The target is a DUF1844 domain-containing protein from a Myxococcales bacterium.

Target sequence: MTDQSKTKKSEGSSIDFSGFVLSLAQSAAIDLGDAPHKDTGKVERDLPQAKQTIDILHLLRAKTQGNLDGDETRLLDGLLYQLQISFVEAQQLKK

Starting nanobody, numbered sequentially along the chain: QVQLQESGGGLVQPGGSLRLSCAASGTIFPYSVMGWYRQAPGKERELVASIILSVLPGYAESVEGRFTISRDNVKNTLYLQMNSLKPEDTAMYYCRDSSSGSWGQGTQVTVSS

Backbone model:
């Protein structure tokens, strides 16, 4: 079985799953204070929003089970693991 | 346990360039968000640039278009290319790995004529 359609996606013509997951992870990182806001360049934490974005990623993992290739699986799982660590640490820094 | 060490700071004239490096002594989690922060005397430490993997950089407005963050996962090294430096860029620059919460000791950048 070949996955040529999955491996030959044109850049800039469509979003793929990995790009979508990365965009959500970036939004969560911004709300965790680990990245600046794209529009303002300011850093502001919003932990309730970060949790909501992380929960969306968990939902995506559940809904895509059995449908992801190896690279997609490693990316989603790795980003979720990182975001959960960052979320726990951000909660602790609140005091 | 990750130990981070910054280098590449120094004294430079306005308009000049510097390249900062942050070498890690341990394994950095590949999906960690890494960043450069800076702290000028009397000011709070602020995030300057962040990167997710090697593909999603983000920049503070004050440095957008002048600074470029990059990450080499093979060398376990984070970089900050700083161009068109201004006196207001004078600060101690710190590297951070969000997965471990580790900070480097910092490298001083001084921009003055």
């Amino acid at each position: 079985m070949t996955d040529q359609s999955k491996t030959k996606k044109s850049e800039g013509s469509s979003i793929d799953f990995s790009g979508f997951v990365l965009s959500l992870a970036q939004s969560a990182a911004i709300d965790l204070g680990d990245a600046p806001h794209k529009d303002t360049g300011k850093v502001e934490r919003d932990l309730p929003q970060a949790k909501q974005t992380i929960d969306i990623l968990h939902l995506l993992r559940a809904k895509t089970q059995g449908n992801l290739d190896g690279d997609e699986t490693r990316l989603l799982d790795g980003l979720l693991y990182q975001l959960q660590i960052s979320f726990v640490e951000a909660q602790q820094l609140k005091k | 346990q990750v130990q981070l060490q910054e280098s590449g700071g120094g004294l430079v004239q306005p308009g000049g360039s510097l390249r900062l490096s942050c070498a890690a002594s341990g394994t950095i989690f590949p999906y960690s968000v890494m960043g450069w922060y800076r702290q000028a005397p009397g000011k709070e430490r602020e995030l300057v640039a962040s990167i997710i993997l090697s593909v999603l950089p983000g920049y503070a407005e004050s440095v957008e278009g002048r600074f470029t963050i990059s990450r080499d996962n093979v060398k376990n090294t984070l970089y900050l290319q700083m161009n068109s430096l201004k006196p207001e860029d004078t600060a101690m620059y710190y590297c951070r790995d969000s997965s471990s919460g580790s900070w480097g000791q910092g490298t001083q950048v001084t921009v003055s004529s």

None of these binders was made or tested, so all structures and binding effects are predictions.

The first variant changed the starting template by S32V+L56I. The binder's Ser32, in CDR1, had grazed target Gln82, while Leu56, in CDR2, had packed against target Leu22 and Gln26. The predicted outcome was a large decline in binding. No reliable pose emerged. Both new side chains branch close to the backbone and may have fitted poorly, but their effects could not be separated.

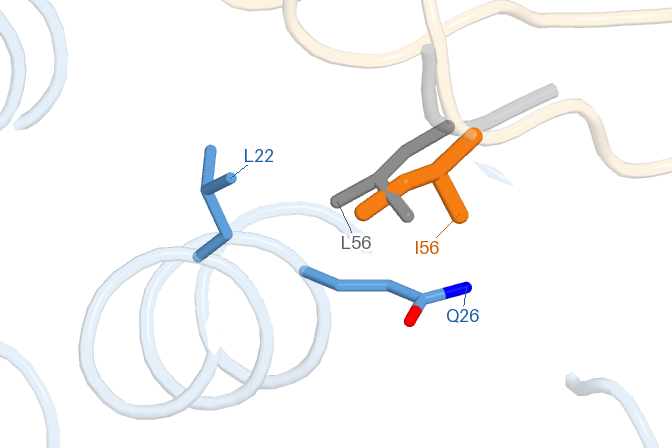
L56I beside target Leu22 and Gln26, with the old side chain gray, the new one orange and target residues blue. Only one of the repeated predictions is pictured each time, with dashes for its possible hydrogen bonds; only those that persist from model to model count as bonds in the text.

In F29S+G101Y, the binder gave up Phe29, which had lain against target Gly78, Tyr81 and Gln82, and the CDR3 residue Gly101, which had just reached Glu89. Its predicted engagement was greatly enhanced, and this variant became the template. Ser29 retained only Gln82, while Tyr101 packed on Glu89. Binder Ser32 settled against Gln82 and Ser99 against Ile85, although Ser98 lost its hydrogen bond to Gln82. Trading bulk between the loops may have seated both better along this helix.

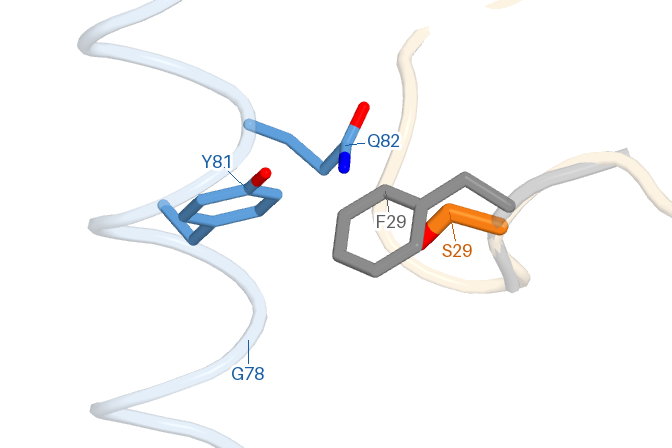
F29S with target Gly78, Tyr81 and Gln82.

Y31I replaced the CDR1 tyrosine that had covered target Arg74, Leu75, Gly78 and Leu79. For predicted binding, it was very harmful. The binder had no dependable placement. Glycine leaves room on a helix surface for a flat ring, and isoleucine probably could not fill that space despite being hydrophobic.

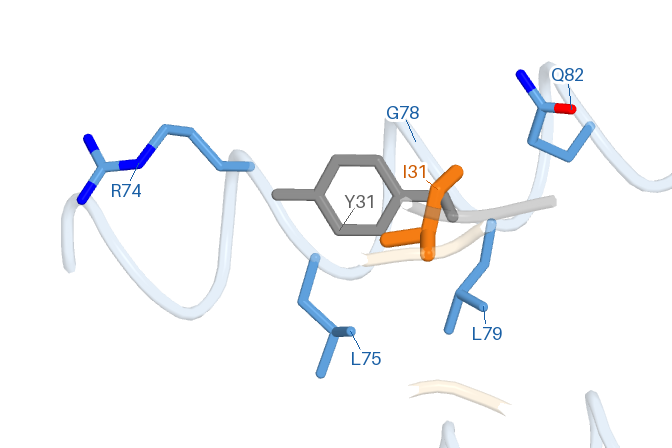
Y31I with target Arg74, Leu75, Gly78, Leu79 and Gln82.

S29M+Y59S altered the binder's Ser29, resting on target Gln82, and CDR2 Tyr59, which had brushed Pro36 and Gly41. With both in place, the binder fell far short of the template in the prediction. Its pose was uncertain. Methionine may have reintroduced awkward bulk, or the tyrosine may have supported its own loop.

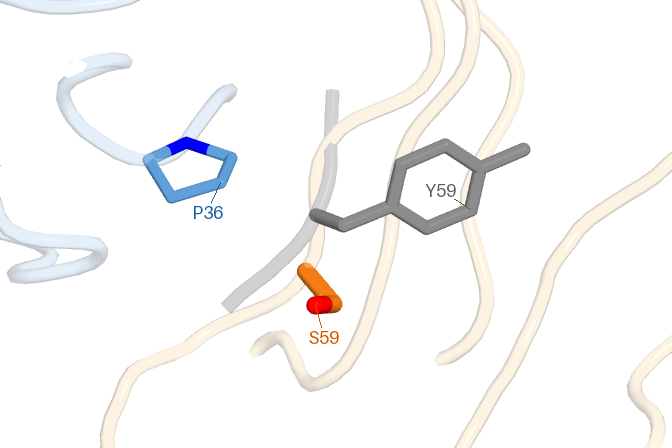
Y59S near target Pro36.

S32L+L56N revisited binder Ser32, now packed on target Gln82, and Leu56, on Leu22 and Gln26. The pair was computed to be strongly unfavorable for binding. No convincing complex formed. Leucine might have crowded Gln82, while polar asparagine would be a poor partner for the greasy Leu22.

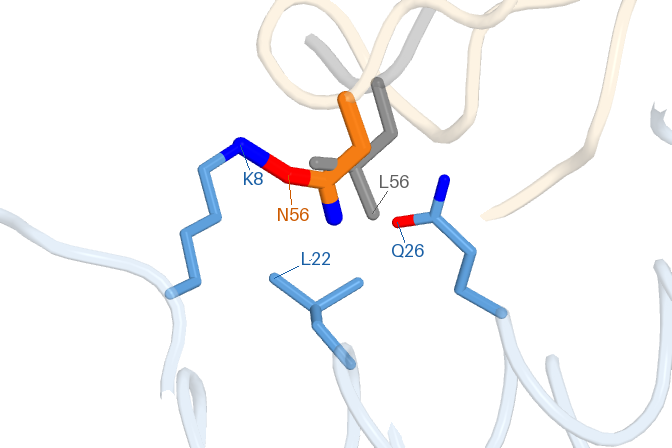
L56N with target Lys8, Leu22 and Gln26.

L56F+S100T changed the same leucine along with CDR3 Ser100, which had made a backbone hydrogen bond to target Glu89. Owing to these mutations, the modelled complex weakened sharply. Phe56 still met Leu22 and Gln26, but Thr100 held no steady contact, and binder Ser99 left Ile85. This suggested a disturbed CDR3, without ruling out a cost from the phenylalanine.

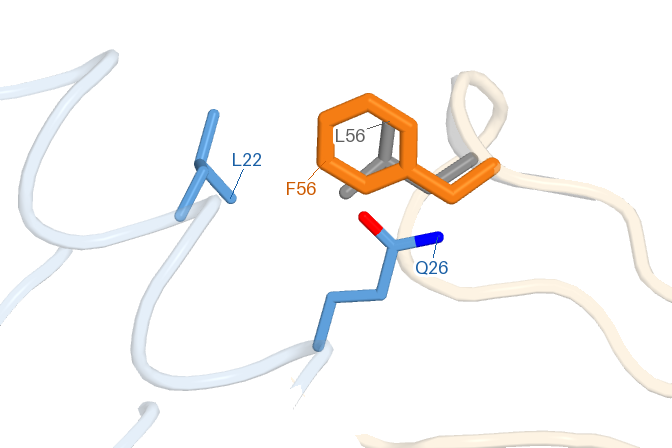
L56F against target Leu22 and Gln26.

The next change was S32N+S98R. Binder Ser32 had touched target Gln82, and Ser98 had packed on Asp34 while hydrogen-bonding to Ser86. The result was a steep drop in predicted binding. The pose could not be established. Although arginine could in principle pair with Asp34, it may have been too long for a site that held serine.

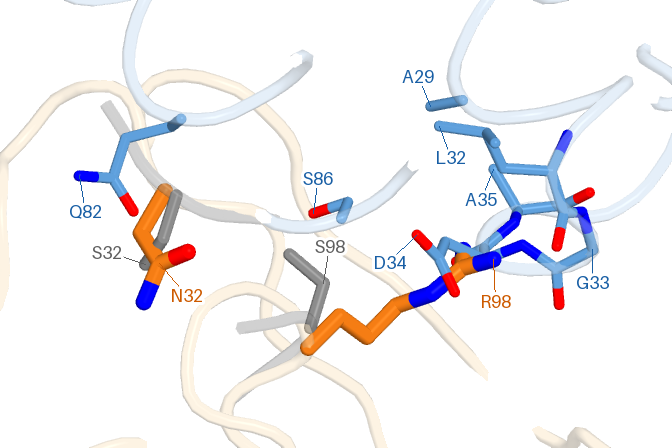
S32N+S98R laid onto the earlier design's pose, near target Asp34, Gln82 and Ser86.

I52L+S100D exchanged the CDR2 isoleucine lying on target Gln26 and the serine bonded to Glu89. Engagement was expected to improve, and the variant was adopted as the template. Leu52 spread across Leu22, Ala25 and Gln26, whereas Asp100 only skimmed Glu89. Leucine branches farther from the backbone, which plausibly improved its reach, though neither mutation was tried alone.

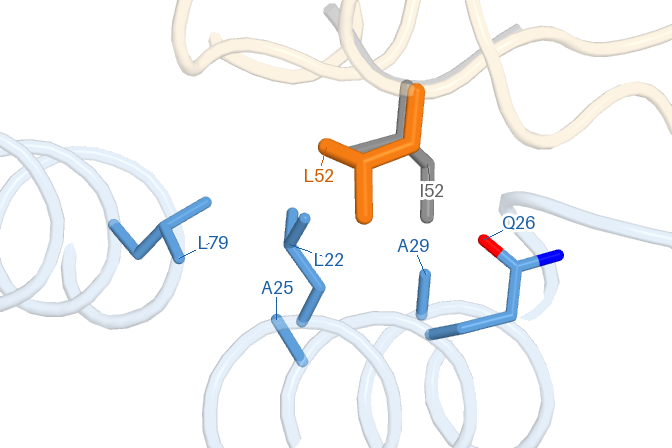
I52L with target Leu22, Ala25, Gln26, Ala29 and Leu79.

Y31N put a small amide in place of the binder's ring over target Arg74, Leu75, Gly78 and Leu79. This was highly detrimental to modelled binding. No trustworthy pose remained. Like isoleucine, asparagine lacks a broad face, and it probably left the two leucines poorly covered.

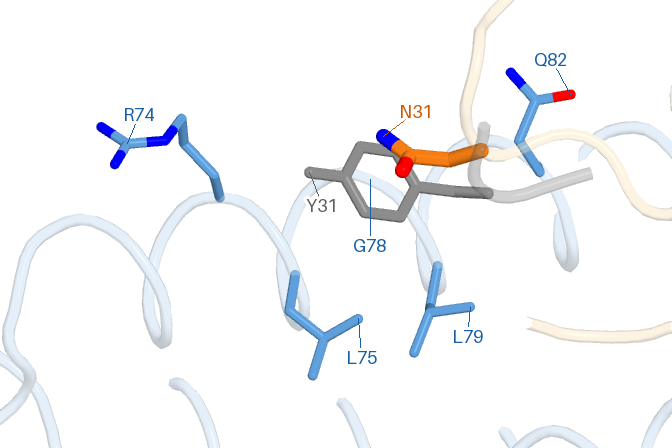
Y31N laid onto the earlier design's pose, near target Leu75, Gly78 and Leu79.

Y31K+S50R placed positive charges at that tyrosine and at CDR2 Ser50, which had rested on target Ala35. So modified, the binder was predicted to underperform the template badly. It found no settled position. Losing the ring could have sufficed, given the single mutations at Tyr31, so the arginine's effect remained unknown.

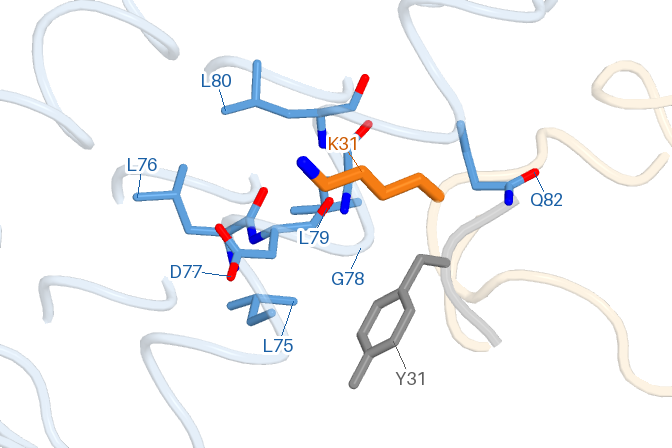
Y31K laid onto the earlier design's pose, near target Leu75, Gly78 and Leu79.

S50L+G58N enlarged two CDR2 residues facing a target loop: Ser50 against Ala35, and Gly58 at the edge of Pro36. The combination was very unfavorable for predicted binding. The binder's placement became doubtful. The loop may have approached too closely to admit larger groups, or the binder may have needed glycine's flexibility.

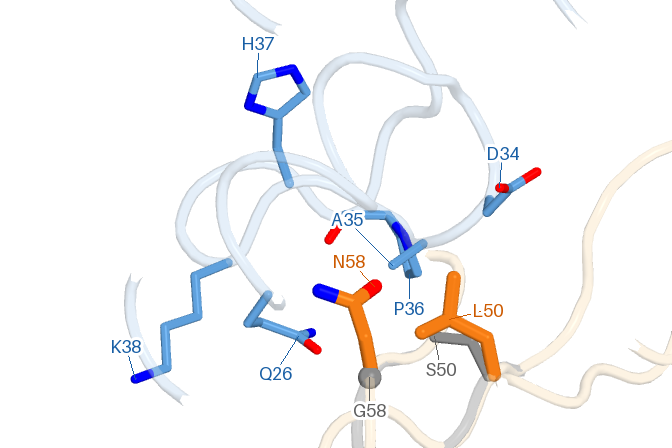
S50L+G58N laid onto the earlier design's pose, near target Asp34, Ala35 and Pro36.

S50G removed the binder side chain that had touched target Ala35. As a result, the computed complex weakened considerably. Gly50 made only glancing contact with Asp34 and Pro36, and new packing of framework Leu47 on Pro36 did not compensate. Together with the larger replacements, this suggested that serine was about the size the space allowed.

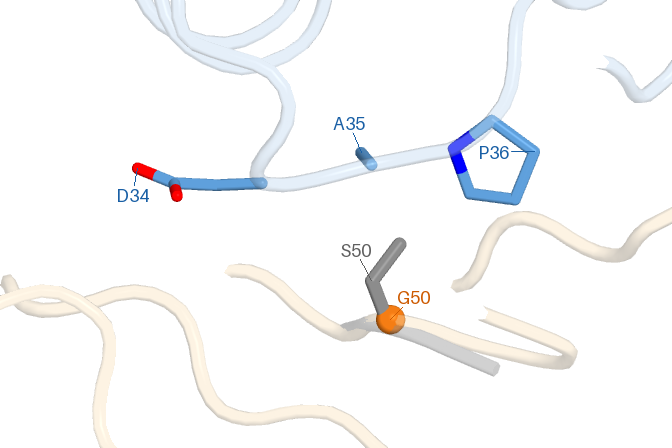
S50G with target Asp34, Ala35 and Pro36.

Next came S32A+Y101R, at binder residues that had packed on target Gln82 and Glu89, respectively. Predicted binding was essentially unchanged, and the template was kept. Ala32 preserved its contact, consistent with a small residue fitting there. Arg101 packed and formed a salt bridge with Glu89, and hydrogen-bonded to Gln92. Binder Leu52 also reached Leu79, but Ser98 lost its backbone hydrogen bond to Ser86. Gains and losses may have cancelled, especially as exposed salt bridges compete with water.

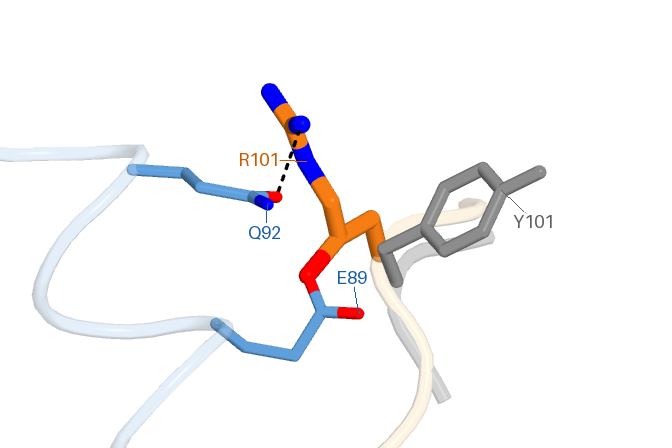
Y101R with target Glu89 and Gln92.

L52F+L56Y introduced rings at two binder leucines that had shared target Leu22 and Gln26, with Leu52 also touching Ala25. Engagement was predicted to be severely impaired. Phe52 kept those partners and added Leu79, while Tyr56 lost Leu22. Two rings may have been too bulky for this patch, and extra contact at one position did not rescue the pair.

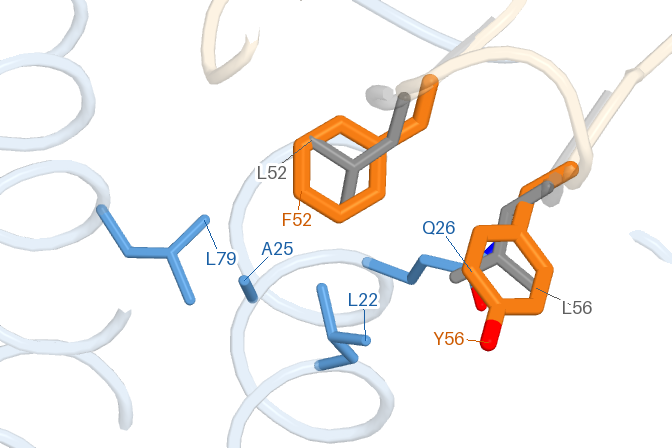
L52F+L56Y with target Leu22, Ala25, Gln26 and Leu79.

S98I+D100E acted on the binder's CDR3, where Ser98 had packed on target Asp34 and hydrogen-bonded to Ser86, and Asp100 had lightly touched Glu89. The modelled effect on binding was very damaging. No pose was credible. Isoleucine lacks serine's hydrogen-bonding hydroxyl, and the longer glutamate could have brought its charge nearer to Glu89.

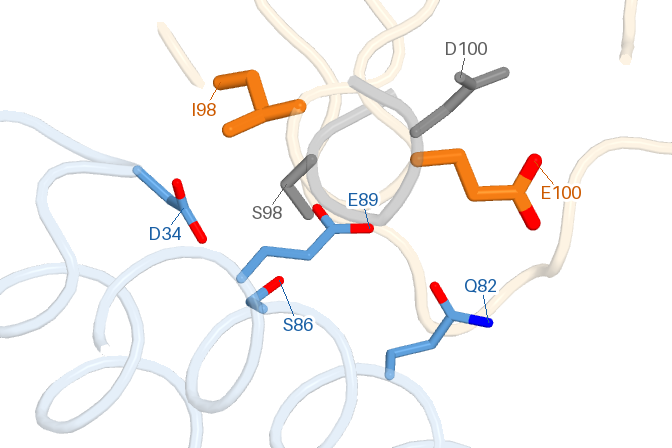
S98I+D100E with target Asp34, Gln82, Ser86 and Glu89.

L52E+Y101L replaced the binder's leucine on target Leu22, Ala25 and Gln26 and its tyrosine on Glu89. This variant trailed the template by a wide predicted margin. Its binding mode was unresolved. Burying a charge against a largely nonpolar patch was a likely cost, though losing the tyrosine may have contributed.

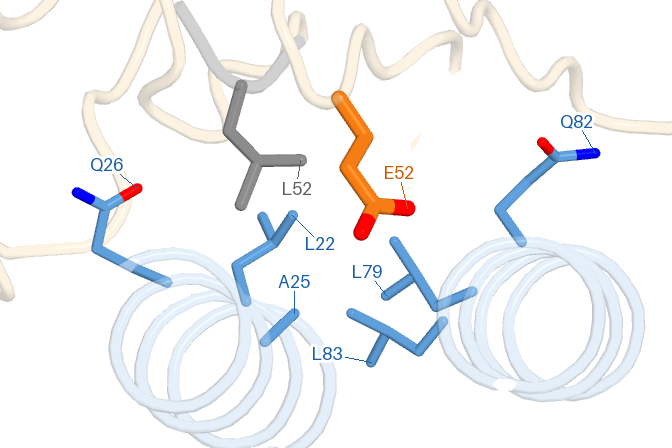
L52E with target Leu22, Ala25, Gln26 and Leu79.

L53T shortened a CDR2 residue that had packed against target Leu22. The mutation was favorable for predicted binding and was carried into the template. Thr53 only grazed Leu22 and Leu79, so the contacts did not explain the gain. A smaller, more polar residue may simply have suited the loop better.

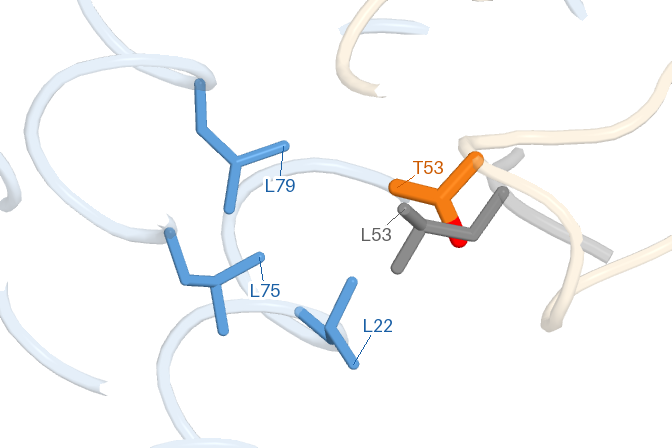
L53T with target Leu22, Leu75 and Leu79.

V33K+Y101K put lysines at CDR1 Val33, which had packed on target Asp34, and at Tyr101, beside Glu89. With these mutations, the complex was predicted to weaken greatly. No reliable pose was found, despite the complementary charges. Since arginine had been accommodated at binder position 101, crowding at position 33 was a plausible but unproven cause.

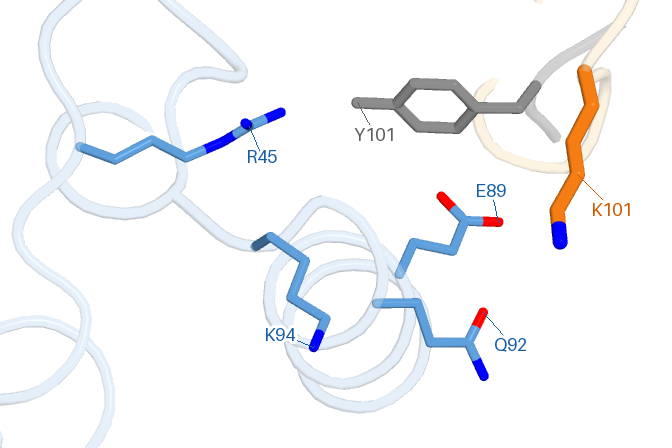
Y101K with target Arg45, Glu89, Gln92 and Lys94.

The best design combined F29S+I52L+L53T+S100D+G101Y. It had a confidently modelled interface and was predicted to bind far better than the starting nanobody.

Final sequence: QVQLQESGGGLVQPGGSLRLSCAASGTISPYSVMGWYRQAPGKERELVASILTSVLPGYAESVEGRFTISRDNVKNTLYLQMNSLKPEDTAMYYCRDSSDYSWGQGTQVTVSS

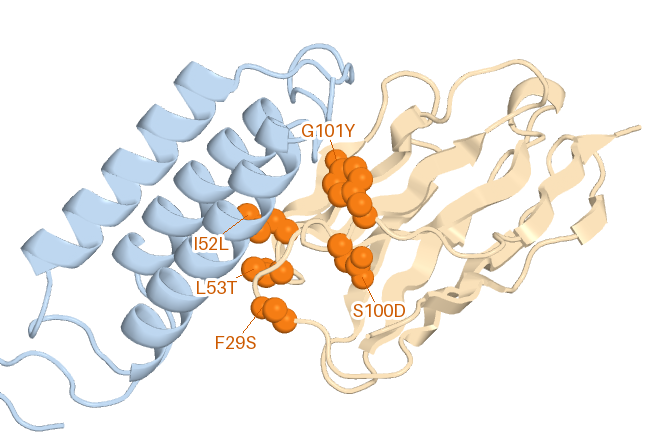
The final complex, with the target pale blue, the binder pale orange and side chains that differ from the start as orange spheres.

The predictions favor a binder with an aromatic ring at position 31, covering target Arg74, Leu75, Gly78 and Leu79, and leucines at 52 and 56 against target Leu22 and Gln26. They favor small binder residues at 29 and 32 beside Gln82, serine at 50 against Ala35, and threonine over leucine at 53. In CDR3, the favored arrangement has Ser98 bonded to target Ser86, Ser99 meeting Gln82 and Ile85, and tyrosine, or possibly arginine, at 101 against Glu89. The target's loop is held by binder Val33 and an Arg96 salt bridge at Asp34, by Leu47 on Ala35 and Val43, and by a backbone hydrogen bond from Glu61 to Gly41.

The clearest things to avoid are replacing Tyr31 with a nonaromatic residue and trimming Ser50 to glycine. Paired mutations also argue, less directly, against bulk at binder positions 32, 33, 50 and 98, charge at 52, and departures from leucine at 56. Overall, the predictions favor side chains sized to their sites over added bulk or charge.